Antibody side chains at a modelled interface with Hfq

Hfq is a bacterial RNA-binding protein. The site considered here joins its amino-terminal segment and the helix that follows to a loop at its carboxyl end. The binder is an antibody Fv. Structures and the consequences of each edit are computed, not measured.

Target sequence: MAAVNIQDNVLQYLKSEREIIKIFLMKGFQIQGTVIDFDTFVILLESEGKKQLIYKHAISTIQLPDNFNLTA

Starting antibody: VH: QVQLQQPGAELVKPGTSMKLSCKASGYTFTDYLMHWVKQRPGQGLEWIGMIDPEDGKTKYNENFKSKATLTVDKSSSTAYMQFSSLTSEDSAVYYCVRGKPRDSSISLGFMYWGQGTTLTVSS VL: DIVLTQSPASLAVSLGQRATISCRASESVDDEYGSNLHWYQQKPGQPPKLLIFRALFLKSGIPVRFSGSGSRTDFTLTINPVEADDVATYYCHQDYKSPSTFGSGTKLEIK

Predicted complex (target, then binder):
Amino acid sequence: MAAVNIQDNVLQYLKSEREIIKIFLMKGFQIQGTVIDFDTFVILLESEGKKQLIYKHAISTIQLPDNFNLTA
Amino acid sequence: QVQLQQPGAELVKPGTSMKLSCKASGYTFTDYLMHWVKQRPGQGLEWIGMIDPEDGKTKYNENFKSKATLTVDKSSSTAYMQFSSLTSEDSAVYYCVRGKPRDSSISLGFMYWGQGTTLTVSS
Amino acid sequence: DIVLTQSPASLAVSLGQRATISCRASESVDDEYGSNLHWYQQKPGQPPKLLIFRALFLKSGIPVRFSGSGSRTDFTLTINPVEADDVATYYCHQDYKSPSTFGSGTKLEIK
Repeated sequence: MAAVNIQDNVLQYLKSEREIIKIFLMKGFQIQGTVIDFDTFVILLESEGKKQLIYKHAISTIQLPDNFNLTA
Repeated sequence: QVQLQQPGAELVKPGTSMKLSCKASGYTFTDYLMHWVKQRPGQGLEWIGMIDPEDGKTKYNENFKSKATLTVDKSSSTAYMQFSSLTSEDSAVYYCVRGKPRDSSISLGFMYWGQGTTLTVSS
Repeated sequence: DIVLTQSPASLAVSLGQRATISCRASESVDDEYGSNLHWYQQKPGQPPKLLIFRALFLKSGIPVRFSGSGSRTDFTLTINPVEADDVATYYCHQDYKSPSTFGSGTKLEIK
């Protein structure tokens, strides 16, 4: 059985659908934007027309769209 | 809002060639792969092929290589499928489908479909 | 080509009961991220509608009574409870290898 990589599936969905999301950073700062791309270490986010490279280790939480569900 | 507009119906004679259109709106046309799918009455779904609208590169189902040619017009955000020499076996509904982002390694299936063009090839 | 075998070809289920539809692939459709196996609902005169992508993920706006399970070669779509609106044909689909292929469909009816 191949392992399900929840993080990559979620990030790919966010990139594909260009949904505006909210990312909470470890220091209490938050940023809102759309996922442009990502790799193992970073997320490239577009916020208010500016691109920002966010290191995953600085992220506390990504607030997902209301309808996103993993089924069993 | 993602939309793929296709003509509802086309009636053509055998032996002619025909070009079906798919007008995309609500997204950046060149960022996503475009697929075409055939469905004959009472039969399942067949993948015809795909085109990358950015560079025009295509991939075809072997069963359709001699039948269909996929092209795009970036300026009008329109994908086309051209038939060579139509026969009655080509009578079907043809869907255009927006695929995954061209730079994506993970597929999410086919989320956005056109309404389909019903092609009738009749003498 | 990867052949997808759906069973049953047709299914009659009472309202409020569970429907289970199987899709078996001739070879694994798993990559390093999970399964490249998707489920669609199609009603007459309409294009297919994506229900479940990558075997396990519910498409936005689809009721939670639809669920998917399985990996590699054996996959299941479950509808529980079945409602009248679920009368349709259901297809599985793989896009792991070219050509992308679909199952032959399962027609769901209310008995």

Numbering is sequential along each chain, not by an antibody scheme. Antibody residues are marked heavy or light, and unmarked residues belong to Hfq. At the start, CDR-H3 lies along the helix from D8 to E17, CDR-L1 meets N5, D8 and N9, and CDR-L2 reaches V4, N9 and the loop from N67 to T71. The starting antibody is the initial running best.

1. The predicted effect of heavy I106V with light R54W, judged against the running best, is a large reduction in binding. Heavy I106 in CDR-H3 rests against D8 and Q12, and light R54 in CDR-L2 hydrogen-bonds to N9. Valine shortens the former, while tryptophan replaces a flexible, charged donor with a rigid ring. The variant cannot be placed reliably, so its contacts are unknown and neither edit can be singled out.

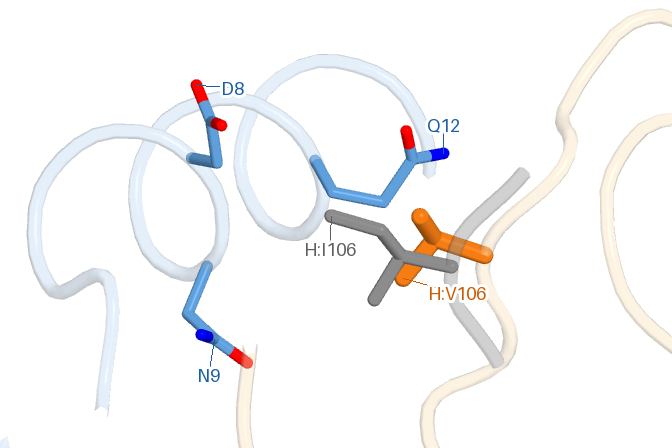
Heavy I106V near D8, N9 and Q12, laid onto the earlier pose, with the old side chain gray, the new one orange and target residues blue. Only one of the repeated predictions is pictured each time, with dashes for its possible hydrogen bonds; some don't hold up in repeat predictions, and the text doesn't count them.

2. For heavy P101L with heavy S104I, both in CDR-H3, the predicted verdict is beneficial. Heavy L101 extends the proline's contact with S16 to K15, and heavy I104 trades a hydrogen bond to Q12 for contact with Q12, K15 and S16. Heavy S105 gains hydrogen bonds to Q12, although heavy D103 loses its salt bridge to K15. The aliphatic side chains plausibly cover the carbon-rich stems of lysine and glutamine. The pair is carried forward into the running best.

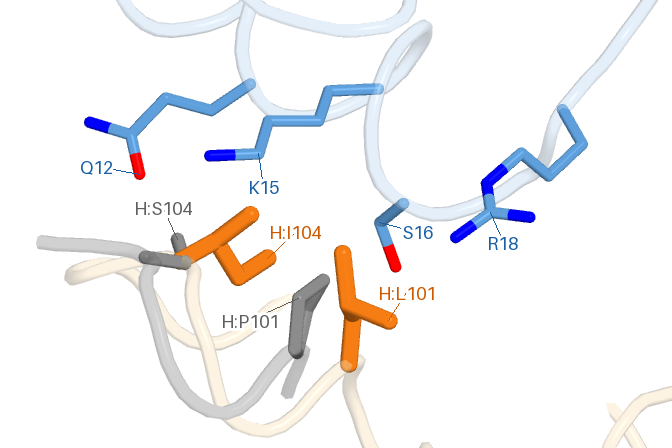
Heavy P101L and S104I with Q12, K15, S16 and R18.

3. Heavy L108W with light R54N leaves the antibody a much weaker predicted binder. Heavy L108 in CDR-H3 lies against Y13, and light R54 bonds to N9. Tryptophan may crowd the helix, and asparagine may be too short to reach N9, but no trustworthy pose emerges to test either idea. Both replacements of light R54 so far accompany large losses, each beside another edit.

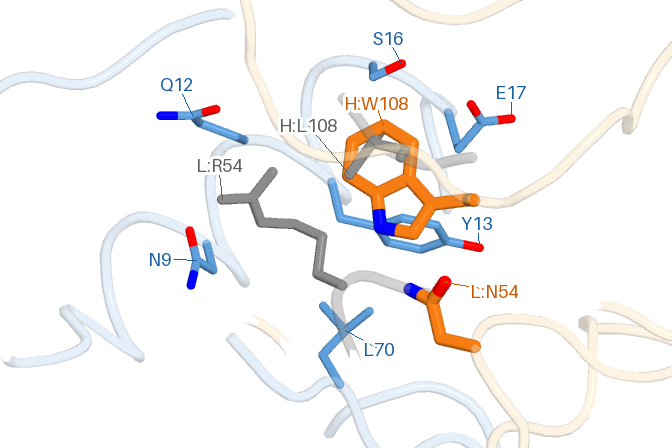
Heavy L108W and light R54N with N9, Q12, Y13, S16, E17 and L70.

4. What heavy R98K with light L56I does is leave predicted binding about as it was. Heavy K98, at the base of CDR-H3, preserves the salt bridge to E17. Light I56 in CDR-L2 keeps the contact with L70 and the backbone hydrogen bonds to T71, and adds V4. Conserving charge at one position and aliphatic character at the other appears sufficient. The running best is unchanged.

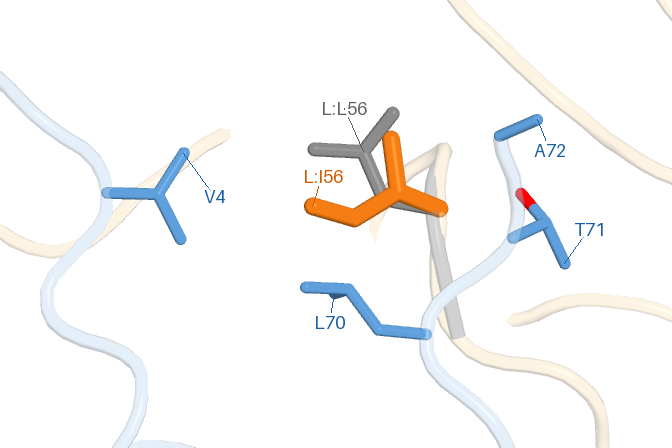
Light L56I with V4, L70, T71 and A72.

5. Heavy L108F is a predicted loss for binding. The leucine contacts Y13, whereas the ring spreads over Q12, Y13 and S16. Elsewhere, heavy D103 regains K15, but light R54 loses its bond to N9, light L56 leaves L70, and light F53 leaves F68. Extra bulk here seems to unsettle the light chain's fit, a reading that also suits the tryptophan of design 3.

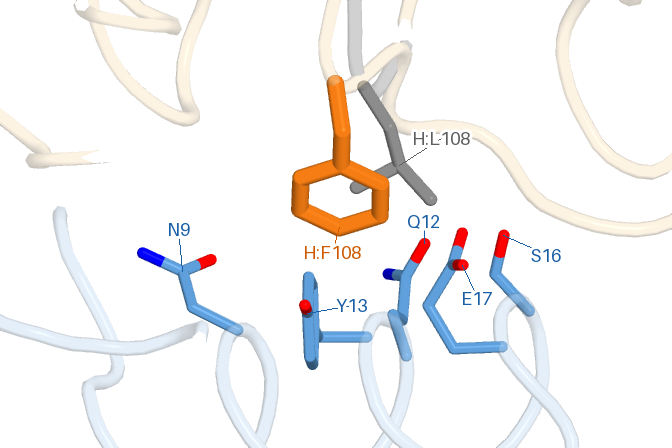
Heavy L108F with N9, Q12, Y13, S16 and E17.

6. The effect of light L56S with light F57L on predicted binding is a steep reduction. These CDR-L2 neighbours cover a largely nonpolar patch: light L56 touches L70, and light F57 touches V4, N9 and L70. The variant has no dependable pose. Shrinking both side chains probably removes too much hydrophobic surface, though their shares cannot be separated.

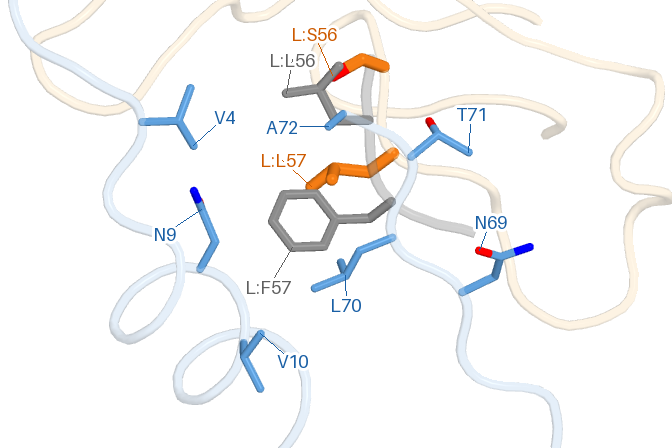
Light L56S and F57L with V4, N9, V10, N69, L70, T71 and A72.

7. For heavy I106W with light L56S, the computed verdict on binding is strongly detrimental. Heavy I106 sits against N9 and Q12, where an indole may not fit, and serine again removes the nonpolar side chain beside L70. The model finds no convincing arrangement. The recurrence casts suspicion on light L56S without isolating it.

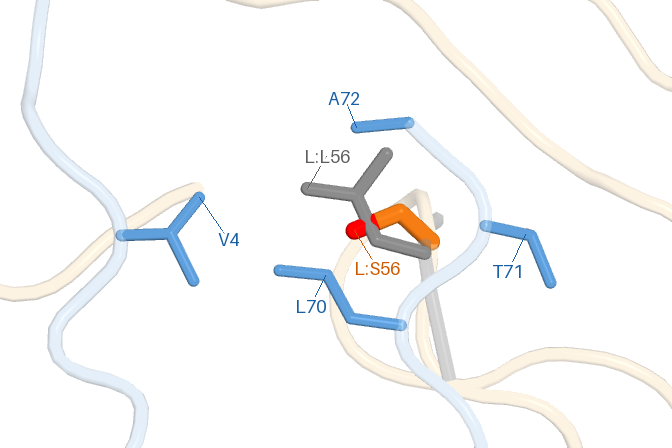
Light L56S with V4, L70, T71 and A72.

8. Heavy I106T leaves the antibody a weaker predicted binder. Threonine keeps contact with Q12 and forms a hydrogen bond to D8, but gives up the contact with N9 and a backbone bond to Q12. Neighbouring heavy S105 also loses its bonds to Q12. The new polar interaction apparently fails to repay the looser seating of the loop, which suggests that isoleucine's size and shape matter here.

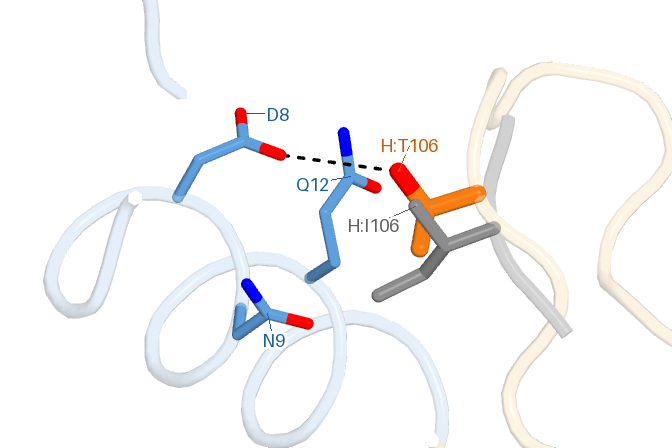
Heavy I106T with D8, N9 and Q12.

9. What heavy D31S with heavy L101F does is reduce predicted binding. Heavy D31 in CDR-H1 only grazes R18 in the running best, and serine makes no lasting contact. Heavy F101 meets K15 and S16 just as leucine does. The contacts explain little; lost charge attraction or a less adaptable ring could be responsible.

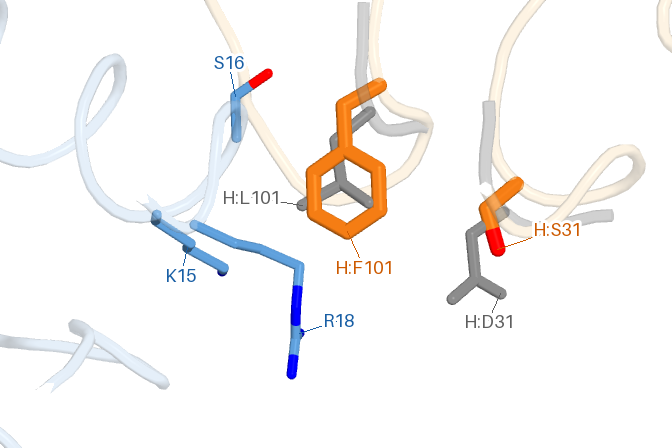
Heavy L101F and D31S with K15, S16 and R18.

10. Heavy L101Y with light F57Y is a loss for predicted binding. Heavy Y101 retains K15 and S16 and shows a backbone hydrogen bond to S16. Light Y57 retains N9 and L70 but loses V4, and heavy Y112 loses its bond to E17. A hydroxyl may be unwelcome in the nonpolar patch, although this is also another declining design with a ring at heavy 101.

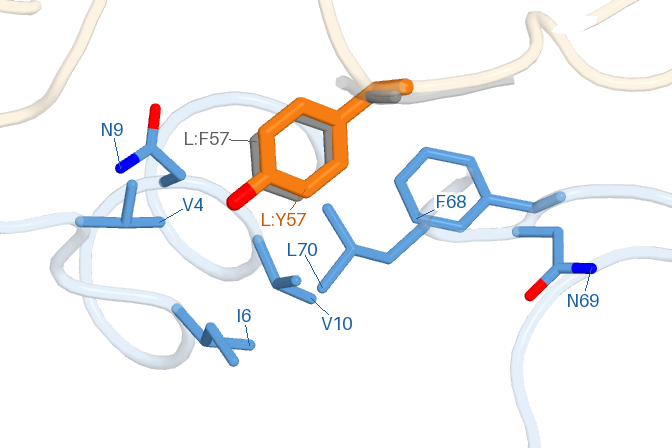
Light F57Y with V4, I6, N9, V10, F68, N69 and L70.

11. The predicted effect of light Y33Q on binding is an improvement. This CDR-L1 position keeps its backbone hydrogen bonds to N5 and N9 and its contact with D8, while the glutamine side chain adds a hydrogen bond to N5. A flexible amide plausibly suits this polar end of the helix better than a ring. Light R54 also settles against N9, and heavy Y112 loses its bond to E17. The edit joins the running best.

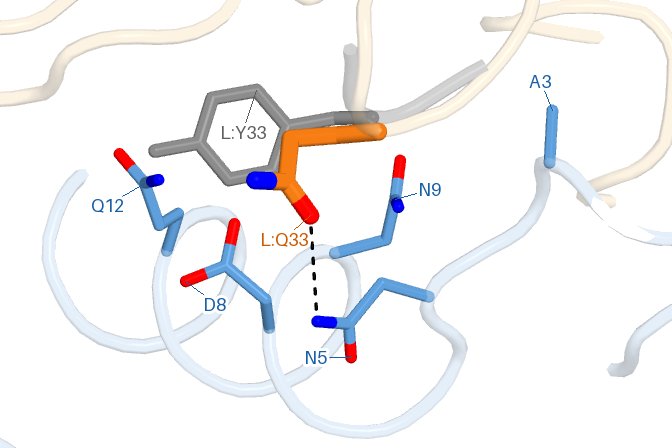
Light Y33Q with A3, N5, D8, N9 and Q12.

12. For light L56I with light F57R, the predicted verdict is severely detrimental. Light L56 lies against V4 and L70, and light F57 against N9 and L70; the variant's own position is too uncertain to interpret. Since isoleucine is tolerated in design 4, arginine is the likelier cause, as it would bring a charge into hydrophobic surroundings.

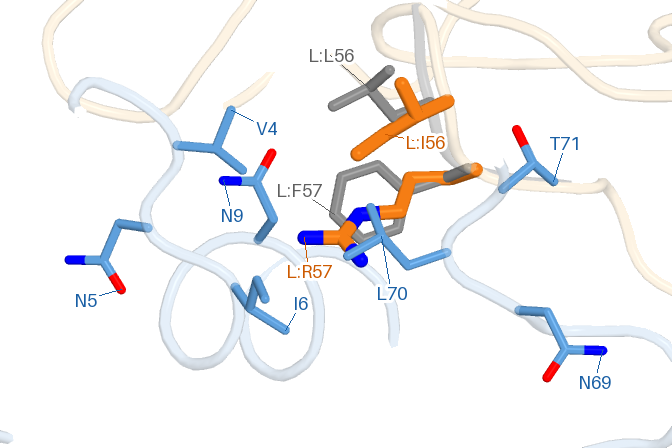
Light F57R and L56I, laid onto the earlier pose, with V4, N5, I6, N9, N69, L70 and T71.

13. Heavy K100A with heavy R102S leaves the antibody an about equally good predicted binder. In CDR-H3, heavy K100 merely brushes S16, and alanine brushes S16 and E17. Heavy 102 has no persistent partner before or after. Heavy D103 recovers its salt bridge to K15, while heavy I104 and heavy S105 lose some hold on Q12. The two positive charges seem dispensable, and the running best stands.

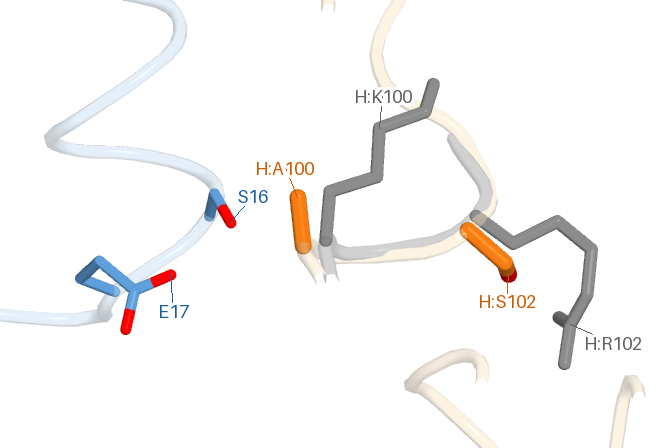
Heavy K100A and R102S with S16 and E17.

14. What heavy R102S does alone is leave predicted binding essentially as it was. Neither arginine nor serine engages Hfq steadily, and heavy I104 slips from Q12 without evident cost. The position appears to lie outside the working interface, and the edit is not retained.

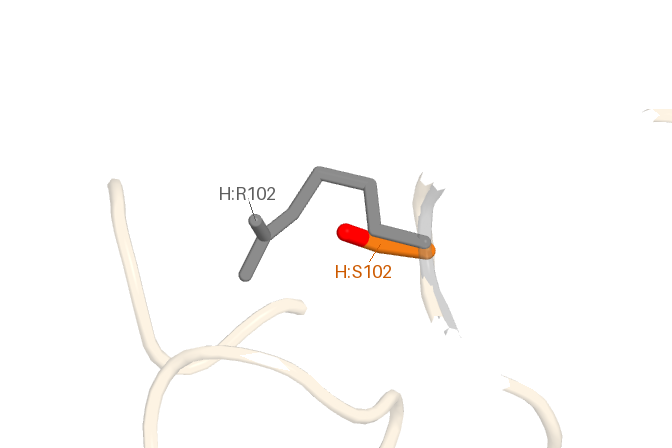
Heavy R102S, with no target residue close enough to be drawn.

15. Light N36S with light F53L is a predicted gain for binding. Light 36 in CDR-L1 has no stable contact in either form. At the framework position light 53, phenylalanine presses on Y13 and F68, whereas leucine only skims them. Meanwhile light F57 gains I6, and heavy D103 regains its salt bridge to K15. Smaller side chains may let their neighbours settle more closely, but that is an inference about the pair. Both edits enter the running best.

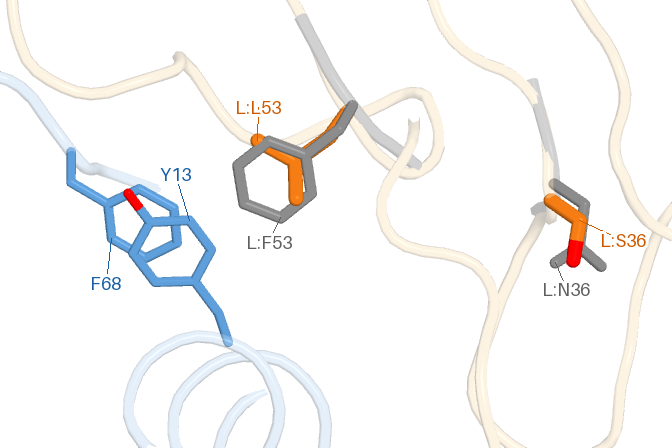
Light F53L and N36S with Y13 and F68.

16. The predicted effect of heavy K100A with heavy R102S, judged against this newer running best, is neutral. Heavy 100 remains at the fringe of S16, heavy 102 remains without a partner, and heavy Y32 loses its close fit against S16. The agreement with design 13 supports a minor role for both charges, and neither edit is kept.

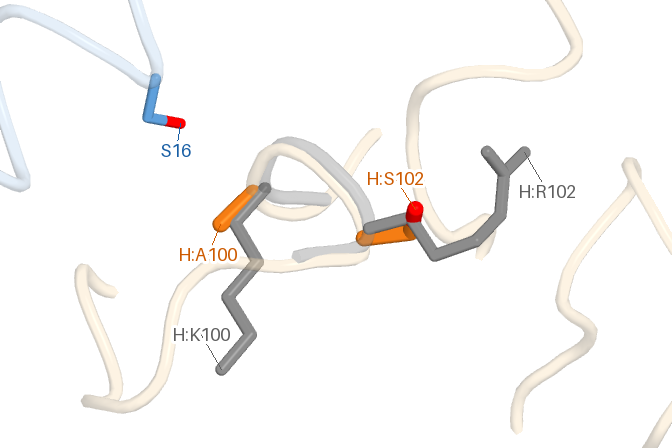
Heavy K100A and R102S with S16.

17. For heavy K100A with heavy Y112K, the predicted verdict is inconsequential. Alanine again skims S16, and heavy Y32 again loosens there. At the end of CDR-H3, heavy K112 touches E17 as faintly as the tyrosine does. An opposite charge nearby yields no salt bridge, perhaps because heavy R98 already serves E17. The running best remains in place.

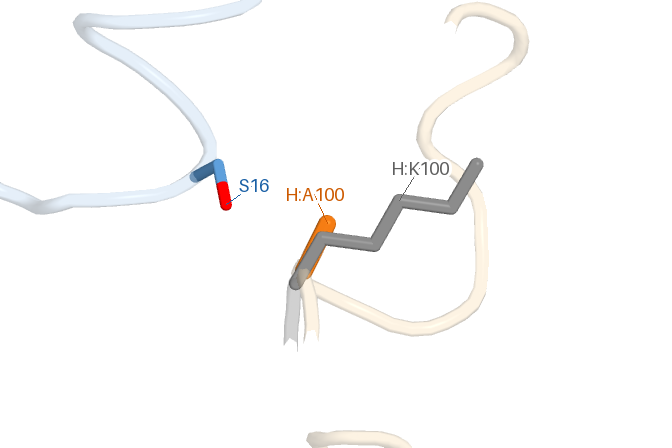
Heavy K100A with S16.

18. Heavy I104P with light L56F leaves the antibody a far weaker predicted binder. Proline gives up isoleucine's contact with Q12 and S16 and scarcely reaches K15. Heavy L101 and heavy S105 lose backbone bonds to the helix, and heavy D103 loses its salt bridge, although heavy Y112 regains E17. Light F56 keeps V4 and the backbone bonds to T71 but loses L70. Proline's constrained backbone may reshape CDR-H3, but either edit could contribute.

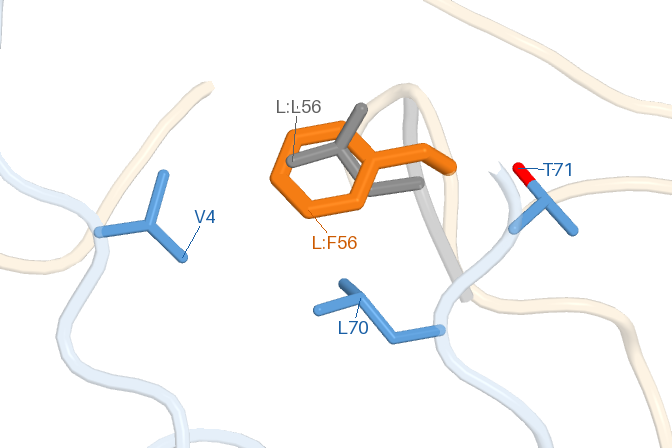
Light L56F with V4, L70 and T71.

The best antibody overall is design 15, carrying heavy P101L and S104I and light Y33Q, N36S and F53L. Its predicted binding is far better than that of the start, and its interface is modelled with moderate confidence.

Final antibody: VH: QVQLQQPGAELVKPGTSMKLSCKASGYTFTDYLMHWVKQRPGQGLEWIGMIDPEDGKTKYNENFKSKATLTVDKSSSTAYMQFSSLTSEDSAVYYCVRGKLRDISISLGFMYWGQGTTLTVSS VL: DIVLTQSPASLAVSLGQRATISCRASESVDDEQGSSLHWYQQKPGQPPKLLILRALFLKSGIPVRFSGSGSRTDFTLTINPVEADDVATYYCHQDYKSPSTFGSGTKLEIK

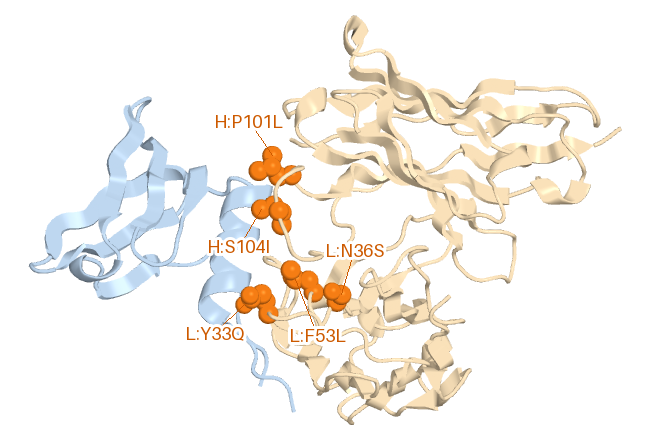
The whole final complex, with Hfq pale blue, the antibody pale orange and side chains that differ from the start as orange spheres.

Along the helix, the predictions favor aliphatic side chains of moderate size: leucine at heavy 101 and isoleucine at heavy 104 over K15 and S16, isoleucine at heavy 106 against N9 and Q12, and leucine at heavy 108 against Y13. Polar partners surround them, with heavy S105 at Q12, heavy D103 at K15, heavy D31 at R18 and a positive residue at heavy 98 for E17. Heavy 100, 102 and 112 appear tolerant of the changes tried.

On the light chain, they favor an amide at light 33 for N5, arginine at light 54 for N9, and a branched aliphatic residue at light 56 beside phenylalanine at light 57 for the patch around V4, I6 and L70. Backbone hydrogen bonds hold the target loop from D66 to T71, and the smaller pair at light 36 and 53 is preferred. The clearest changes to avoid are a ring at heavy 108 and threonine at heavy 106. Paired edits also argue, less directly, against rings at heavy 101, proline at heavy 104, replacing light R54, and polar or charged side chains at light 56 and 57.